# Substitutions in an antibody Fv against a phage tail assembly protein

The surface that the binder covered on the phage tail assembly protein was mostly helical, with a few loop residues, and mixed acidic side chains with hydrophobic ones. The binder was an antibody Fv made of heavy (HC) and light (LC) variable domains. All structures and binding outcomes here were computed, and none was measured.

Target sequence: MSQTQSDTFKLSYPFTTAAGTRVEQVELKRLTVKDLKQVRKISKDPADWDEPLIARSTGILPEDLDNMDLTDYMELQKRFQQVTGLGKSDENADAGAGAAGEVV

Starting Fv: VH: EVKLVESGGDLVKPGGSLKLSCAASGFTFSSFKMSWVRQTPDKRLEWVATISYDGSATYYPDSVKGRFTISRDNAKNTLYLQIDSLKSEDTAIYFCARLSVYNVYSYWGQGTSVTVSS VL: DIVMTQSPATLSVTPGDRVSLSCRASQTIGGGVHWYQQKSHESPRLLIKFASQLMSGIPSRFSGSGSGSDFTLSINSVEPEDVGVYYCQNGNTKLVTFGGGTKLEIK

Here is the predicted structure of the unmutated complex.
């Protein structure tokens, strides 16, 4: 029996998608290996994975993510790592070297 | 490996036309917005066109609107820039670039040189 | 349109110096400011996205900071291979604008 685990994030700056849908909060869904496999078809470079994985987790189209306030997007990135467990960002990494590298 | 290769730059006379091409490989071309950015002789960078991943939306600055047309052929993994009514101020190196969210220019080609001269 | 103003236009330094390159937006913007390095006869290369996120493969001596209208690229110990022009870019709107660049050179 599997359970979809999610996190709901209320936007500080709600926005409207190209299709006219108002977005005031976002539900982040856990992703599966199938999701990662689909994103890897787009690009083999891990630096390219965060945007399409976030789009799949939230159900927000990549082009609509451009309409989100950057403050909300950066918080979404942080919460995405917490909900999905993807990207082994270490907040306590050594100053400089480890903290600058981001894997999604 | 992401690779973008521009071609079609040339020496042309004012009022002429030119079509630039950019061959893309190493990624799923149809999943990314694409852009053209030019570098003028004084080394300034100027954005000149953006196209959505499916080609349904295009964007231009006022300086080139009506003269420049960006297009893409996703079946051929190729980006295009049609440049009409060329002016001397269009002399530049034209770069093909791949965009990420918030207009991050994540990859750039090597550029193709356009010179507009009497 | 958001104008991105970079200063200084040229910065002459000695290897090992700590330097800071300034980029100011004409109005308060979000942190969608990105930084590029262009070496002689090369295309630009993305260094930093979103004001402070260092790209994989870029030396850790590079860092970025700032918010609102004032952004800084720092190099904590300049090396000879850092010679080139550095551009900031506003990515917060569909009307993309670049700063005029700061040329970094070795004395």

Residues were numbered sequentially along each chain, without an antibody numbering scheme. Binder residues carry HC or LC, and all others belong to the target. Each design was compared with the parent sequence, meaning the best one up to that point.

## 1. LC p.Gly31Asn

LC Gly31, in CDR-L1, only grazed Leu70. The substitution was predicted to be favorable for binding, and this design became the parent sequence.

The asparagine lightly contacted Leu70 and Met74, the pose shifted, and LC Phe50 gained packing against Met74. The benefit may have come from this resettling around the hydrophobic patch as much as from the new side chain itself.

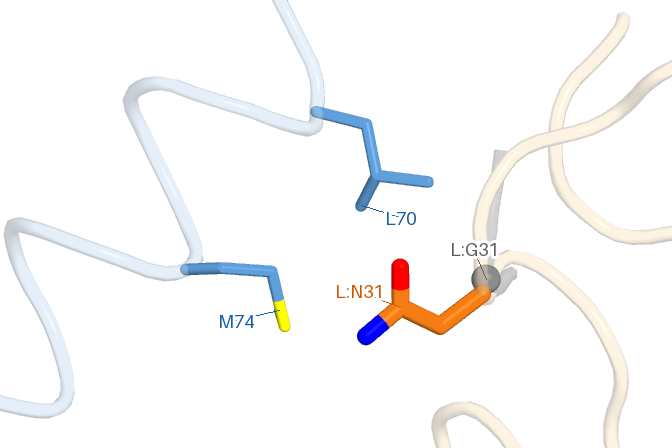
LC p.Gly31Asn beside target Leu70 and Met74, with the old binder laid onto the new pose, the old side chain in gray, the new one in orange and target residues in blue. In every panel, a dashed line is a polar contact in that particular model; the text follows the consensus of the predictions, so the two can differ.

## 2. HC p.Phe32His

HC Phe32, in CDR-H1, packed against Ile42. The mutant's predicted binding was greatly diminished, and the parent sequence was kept.

No reliable pose emerged. Histidine is aromatic but smaller and more polar than phenylalanine, so it was probably a poor partner for an aliphatic side chain.

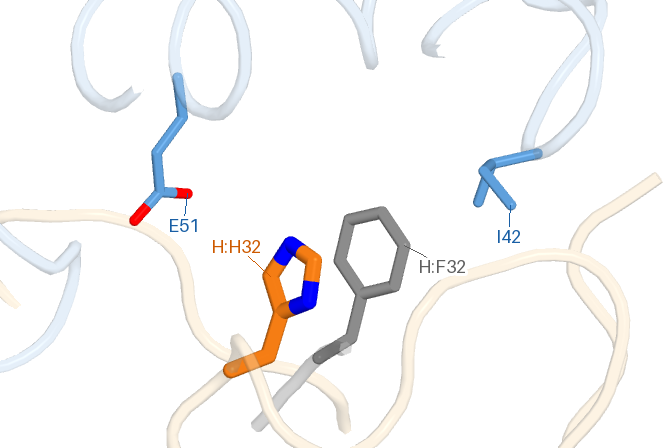
HC p.Phe32His with target Ile42 and Glu51.

## 3. LC p.Gln53Lys

LC Gln53, in CDR-L2, formed a hydrogen bond with Gln77. Predicted affinity after the substitution turned out far lower, so lysine was not carried forward.

The Fv could not be placed with confidence. A glutamine amide can both donate and accept hydrogen bonds, whereas the longer, charged lysine only donates, which may have spoiled the pairing.

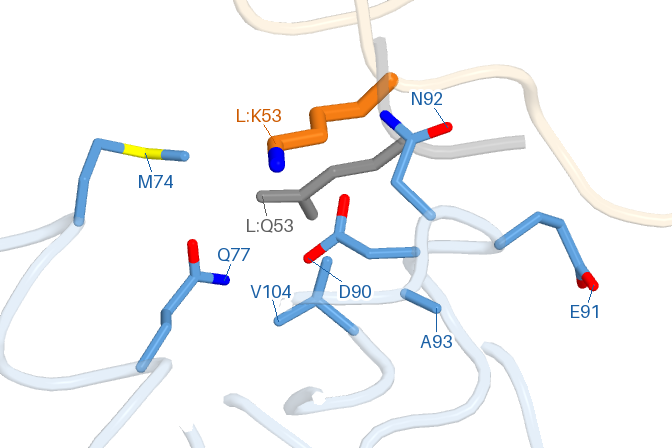
LC p.Gln53Lys with target residues including Met74, Gln77, Asp90 and Glu91.

## 4. LC p.Gln53His

Histidine was placed at the same position, again replacing the amide bonded to Gln77. The predicted effect on binding was strongly unfavorable, and glutamine stayed.

This complex also had no dependable model. Histidine can donate and accept, but from a rigid ring. Together with the lysine result, this suggested that the site needed the particular reach and geometry of glutamine, beyond mere polarity.

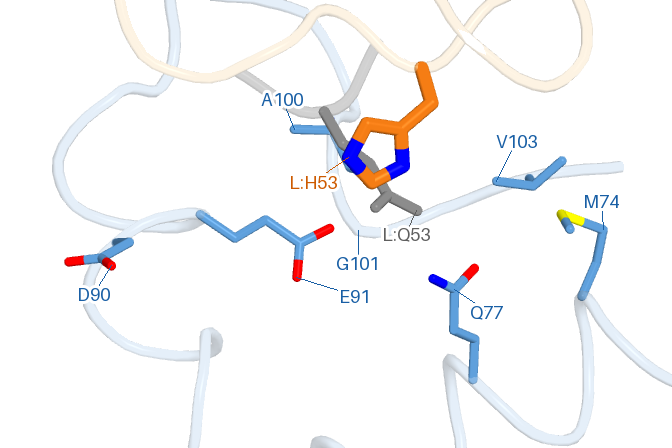
LC p.Gln53His with target residues including Met74, Gln77, Asp90 and Glu91.

## 5. HC p.Phe27Leu

HC Phe27, in CDR-H1, rested against Ser43. Modelled binding was essentially preserved in the mutant, and the parent sequence did not change.

The pose shifted, and leucine just brushed Ile42. The ring's contact with a small polar serine apparently contributed little.

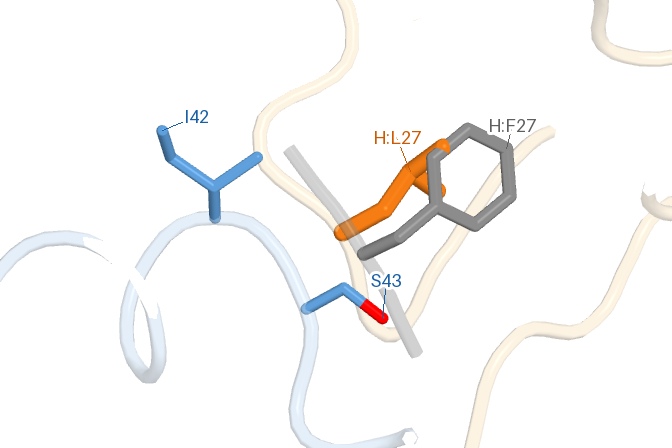
HC p.Phe27Leu with target Ile42 and Ser43.

## 6. LC p.Ser52Asp

LC Ser52, in CDR-L2, had no persistent contact with the target. Expected affinity came out about the same with aspartate, which was not adopted.

Although the pose moved, aspartate found no steady partner either. The added negative charge was probably tolerated because it lay outside the contact surface.

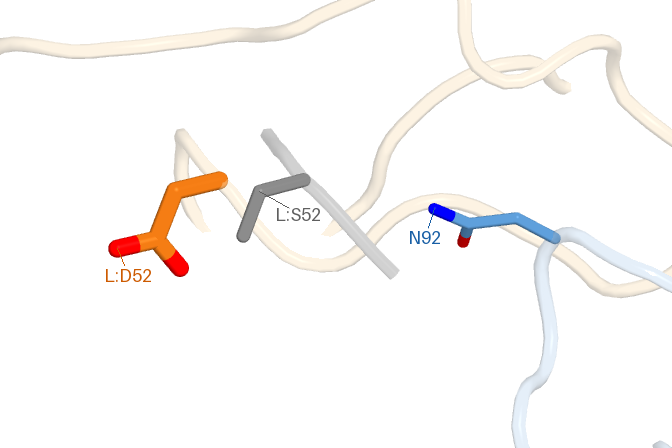
LC p.Ser52Asp with target Asn92.

## 7. HC p.Val104Ile

HC Val104 lay in CDR-H3 but made no lasting target contact. The substitution had no appreciable effect on predicted binding, and valine was retained.

Isoleucine did not engage the target either. Its extra carbon presumably had no target surface within reach to pack against.

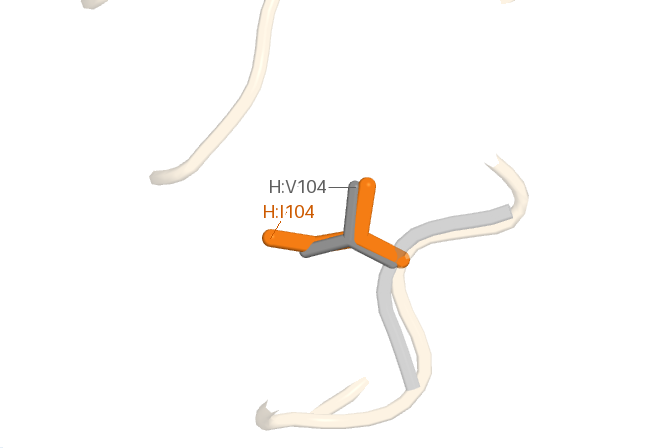
HC p.Val104Ile, with no target residue close enough to be drawn.

## 8. HC p.Tyr53Lys

HC Tyr53, in CDR-H2, packed against Glu63 and hydrogen-bonded to it. Binding of the mutant was predicted to be sharply diminished, and the parent sequence stood.

The resulting pose was too uncertain to interpret. Lysine might in principle pair with glutamate, but a flexible charged chain seemed unable to replace a broad ring carrying a well-placed hydroxyl.

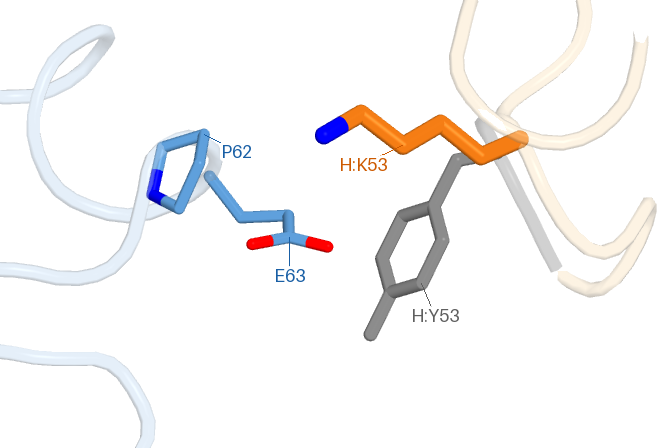
HC p.Tyr53Lys with target Pro62 and Glu63.

## 9. HC p.Lys33Glu

HC Lys33, in CDR-H1, made a salt bridge with Asp66. Computed affinity following the charge reversal was much lower, and the design was set aside.

No convincing complex was obtained. Glutamate could not keep the salt bridge and would have brought negative charge toward Asp66 and nearby Glu63, making repulsion a likely cause.

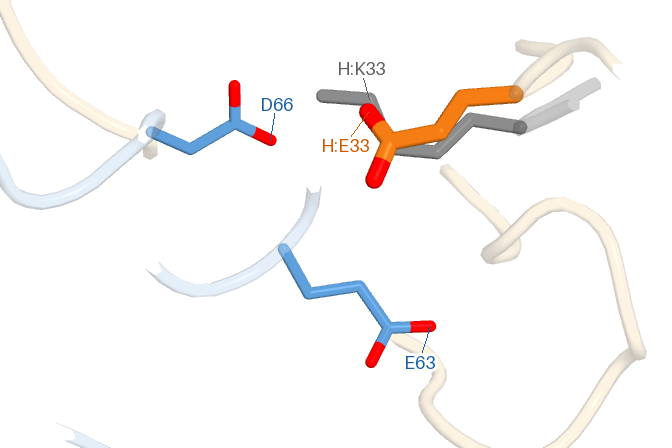
HC p.Lys33Glu with target Glu63 and Asp66.

## 10. LC p.Ser52Ala

This substitution removed the hydroxyl of LC Ser52, which had no stable target partner. It was neutral for predicted binding, and serine remained in the parent sequence.

Alanine likewise stayed out of steady contact. With both a charged and a small nonpolar replacement tolerated, the position appeared to matter little for recognition.

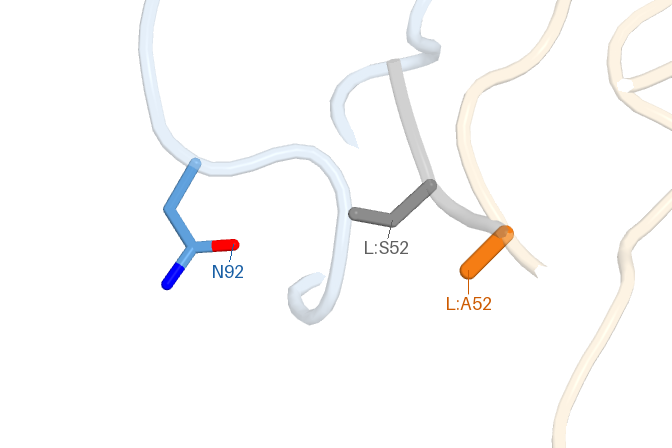
LC p.Ser52Ala with target Asn92.

## 11. HC p.Arg98Glu

HC Arg98, at the base of CDR-H3, formed a salt bridge with Asp48. The mutant's modelled binding was severely diminished, so arginine was kept.

The Fv no longer had a well-defined placement. As at HC position 33, an attractive pair would have become two opposing carboxylates. Arginine at this position often supports the CDR-H3 loop too, so loop shape may also have suffered.

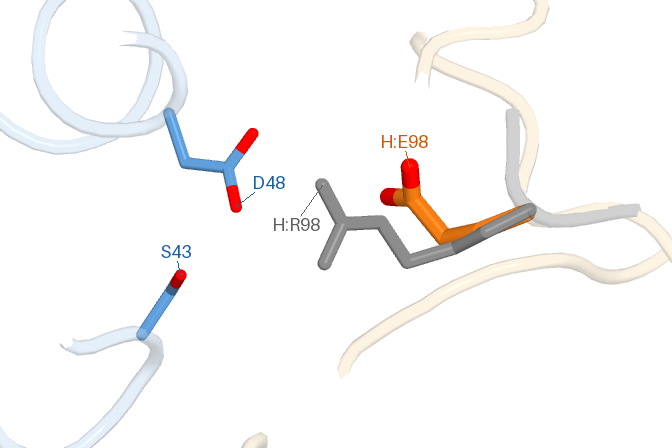
HC p.Arg98Glu, laid onto the earlier design's pose, with target Ser43 and Asp48.

## 12. HC p.Phe27Ile

Isoleucine replaced the HC Phe27 ring that lay against Ser43. Predicted affinity turned out roughly unchanged, and the substitution was not taken forward.

Like leucine, isoleucine made only glancing contact with Ile42. Either branched hydrophobic side chain seemed an adequate substitute for the ring, without offering any advantage.

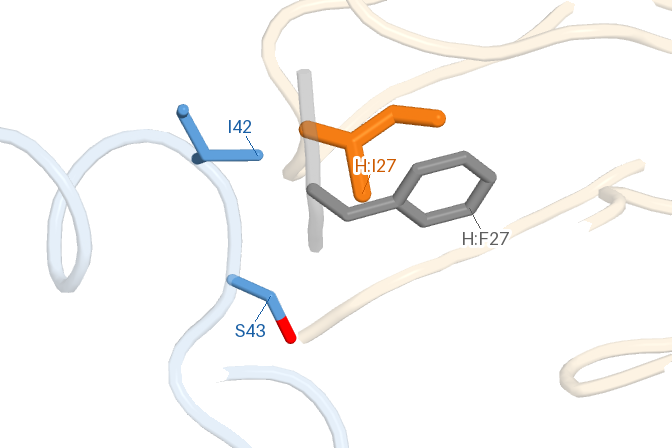
HC p.Phe27Ile with target Ile42 and Ser43.

## 13. HC p.Thr28Ser

HC Thr28, in CDR-H1, hydrogen-bonded to the backbone of Lys41, packed against Ile42 and shared a backbone-to-backbone hydrogen bond with Ile42. The substitution was favorable for predicted binding, and the design became the new parent sequence.

Serine kept both interactions with Ile42 but lost the bond to Lys41. The contacts did not explain the gain, though they suggested that neither that bond nor the threonine methyl group was essential.

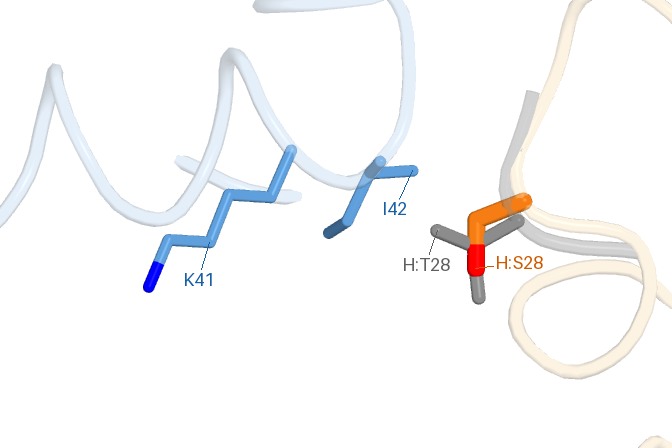
HC p.Thr28Ser with target Lys41 and Ile42.

## 14. LC p.Phe50Met

LC Phe50, in CDR-L2, packed against Leu70 and Met74. The mutant was expected to bind far more weakly, and phenylalanine stayed.

No trustworthy pose was found. Methionine is hydrophobic but narrow and flexible, and probably could not cover the patch as a flat, rigid ring did.

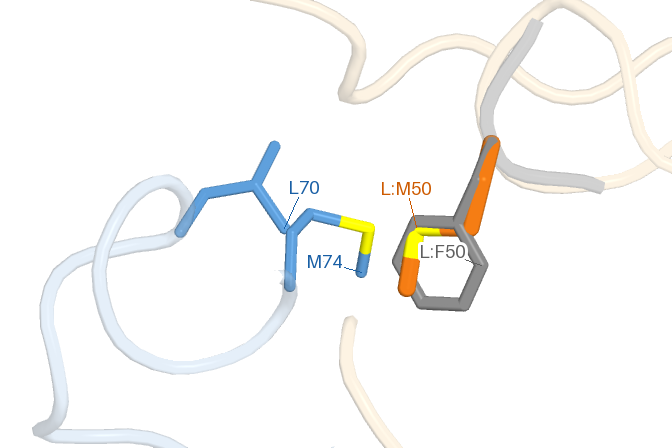
LC p.Phe50Met, laid onto the earlier design's pose, with target Leu70 and Met74.

## 15. HC p.Tyr107Leu

HC Tyr107, at the end of CDR-H3, hydrogen-bonded to Asp45. Computed affinity following the substitution was little changed, and the parent sequence was retained.

Leucine had no steady target contact. Elsewhere, HC Gly26 gained a backbone-to-backbone hydrogen bond with Lys44, and HC Phe27 regained packing against Ser43. Either the Asp45 bond was worth little or these contacts offset its loss.

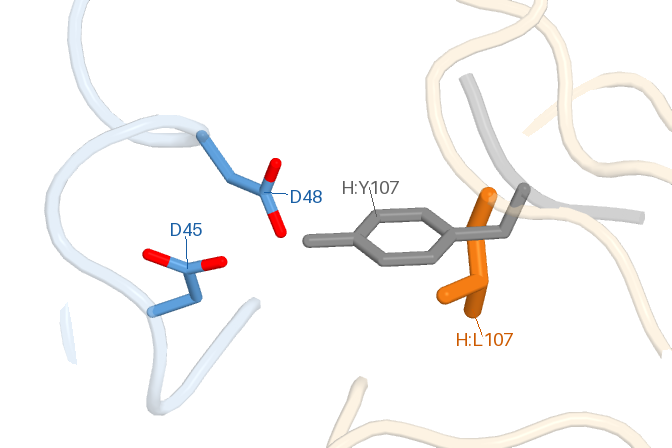
HC p.Tyr107Leu with target Asp45 and Asp48.

## 16. LC p.Phe50Leu

Leucine took the place of the LC Phe50 ring on Leu70 and Met74. The change was predicted to be highly unfavorable for binding and was not kept.

The binding mode was again unresolved. Since both leucine and methionine fell short, hydrophobicity alone appeared insufficient, and the size and flat face of the aromatic ring probably mattered.

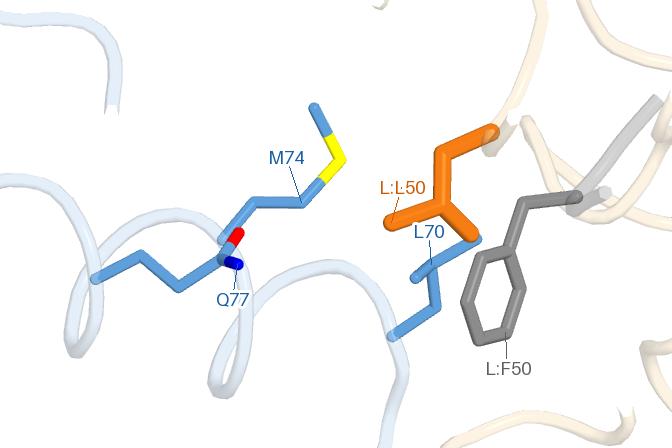
LC p.Phe50Leu with target Leu70, Met74 and Gln77.

## 17. HC p.Val101Arg

HC Val101, in CDR-H3, hydrogen-bonded to Glu51 through its backbone and packed against Glu51, Asp66 and Tyr73. The mutant's predicted binding was greatly enhanced, and it became the parent sequence.

Arginine kept those contacts and extended the packing to Leu65. It also formed a salt bridge with Asp66 and hydrogen bonds to Tyr73 and the backbone of Pro62. Nearby, HC Tyr53 gained a hydrogen bond to Asp66, while HC Tyr102 lost its backbone bond to that residue. Arginine probably suited the site because its aliphatic stem preserved the packing while its guanidinium group reached acidic and polar partners unavailable to valine.

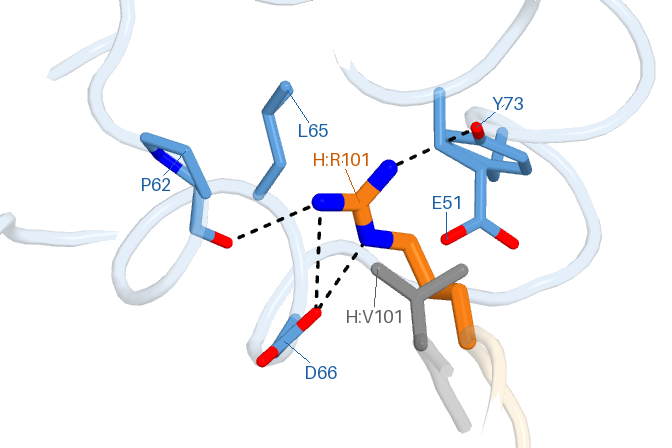
HC p.Val101Arg with target Glu51, Pro62, Leu65, Asp66 and Tyr73.

## 18. HC p.Ser31Pro

HC Ser31, in CDR-H1, packed against Ile42. Predicted affinity with proline turned out far lower, and serine was retained.

Proline made only marginal contact with Ile42, and HC Arg101 lost its packing against Asp66. Proline restricts the backbone and lacks an amide hydrogen, so it may have distorted CDR-H1, with effects reaching CDR-H3.

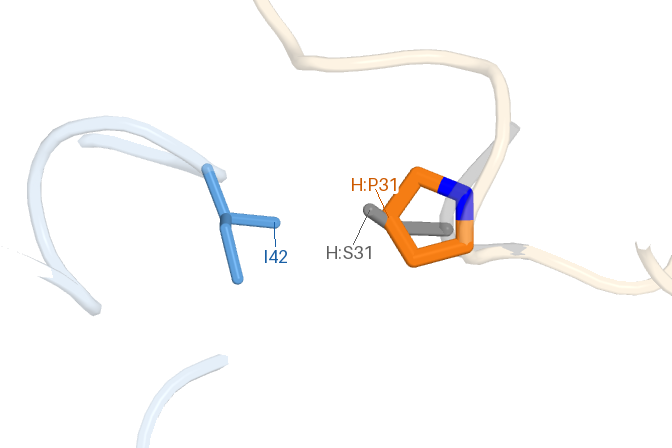
HC p.Ser31Pro with target Ile42.

## The resulting Fv

The best sequence overall was design 17, carrying LC p.Gly31Asn + HC p.Thr28Ser + HC p.Val101Arg. It was predicted to bind far better than the starting Fv, with a confidently modelled interface.

Final Fv: VH: EVKLVESGGDLVKPGGSLKLSCAASGFSFSSFKMSWVRQTPDKRLEWVATISYDGSATYYPDSVKGRFTISRDNAKNTLYLQIDSLKSEDTAIYFCARLSRYNVYSYWGQGTSVTVSS VL: DIVMTQSPATLSVTPGDRVSLSCRASQTIGNGVHWYQQKSHESPRLLIKFASQLMSGIPSRFSGSGSGSDFTLSINSVEPEDVGVYYCQNGNTKLVTFGGGTKLEIK

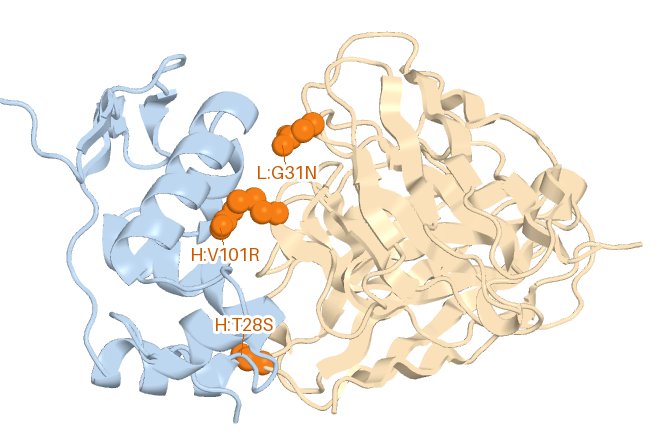
The whole final complex, with the target in pale blue, the binder in pale orange and the side chains that differ from the start as orange spheres.

## What the predictions favored for this target

On the acidic surface, the predictions favored positive side chains with suitable reach: HC Lys33 and HC Arg101 at Asp66, and HC Arg98 at Asp48. Arginine at HC position 101 gave the largest gain, combining charge, packing and hydrogen bonds. Positive charge was not a general solution, since HC Tyr53, against Glu63 and Asp66, was strongly preferred to lysine.

At the hydrophobic sites, the models favored aromatic rings, with HC Phe32 on Ile42 and LC Phe50 on Leu70 and Met74. HC Tyr102 packed against Leu70 and Tyr73 and bonded to the Met68 backbone, but was never varied. Serines at HC positions 28 and 31 suited the approach to Ile42, asparagine at LC position 31 lay against Met74, and glutamine was the preferred partner for Gln77 at LC position 53.

The predictions argued against acidic residues at HC positions 33 and 98, proline at HC position 31, and the tested replacements of HC Phe32, HC Tyr53, LC Phe50 and LC Gln53. HC positions 27, 104 and 107 and LC position 52 tolerated the substitutions tried, with no predicted gain.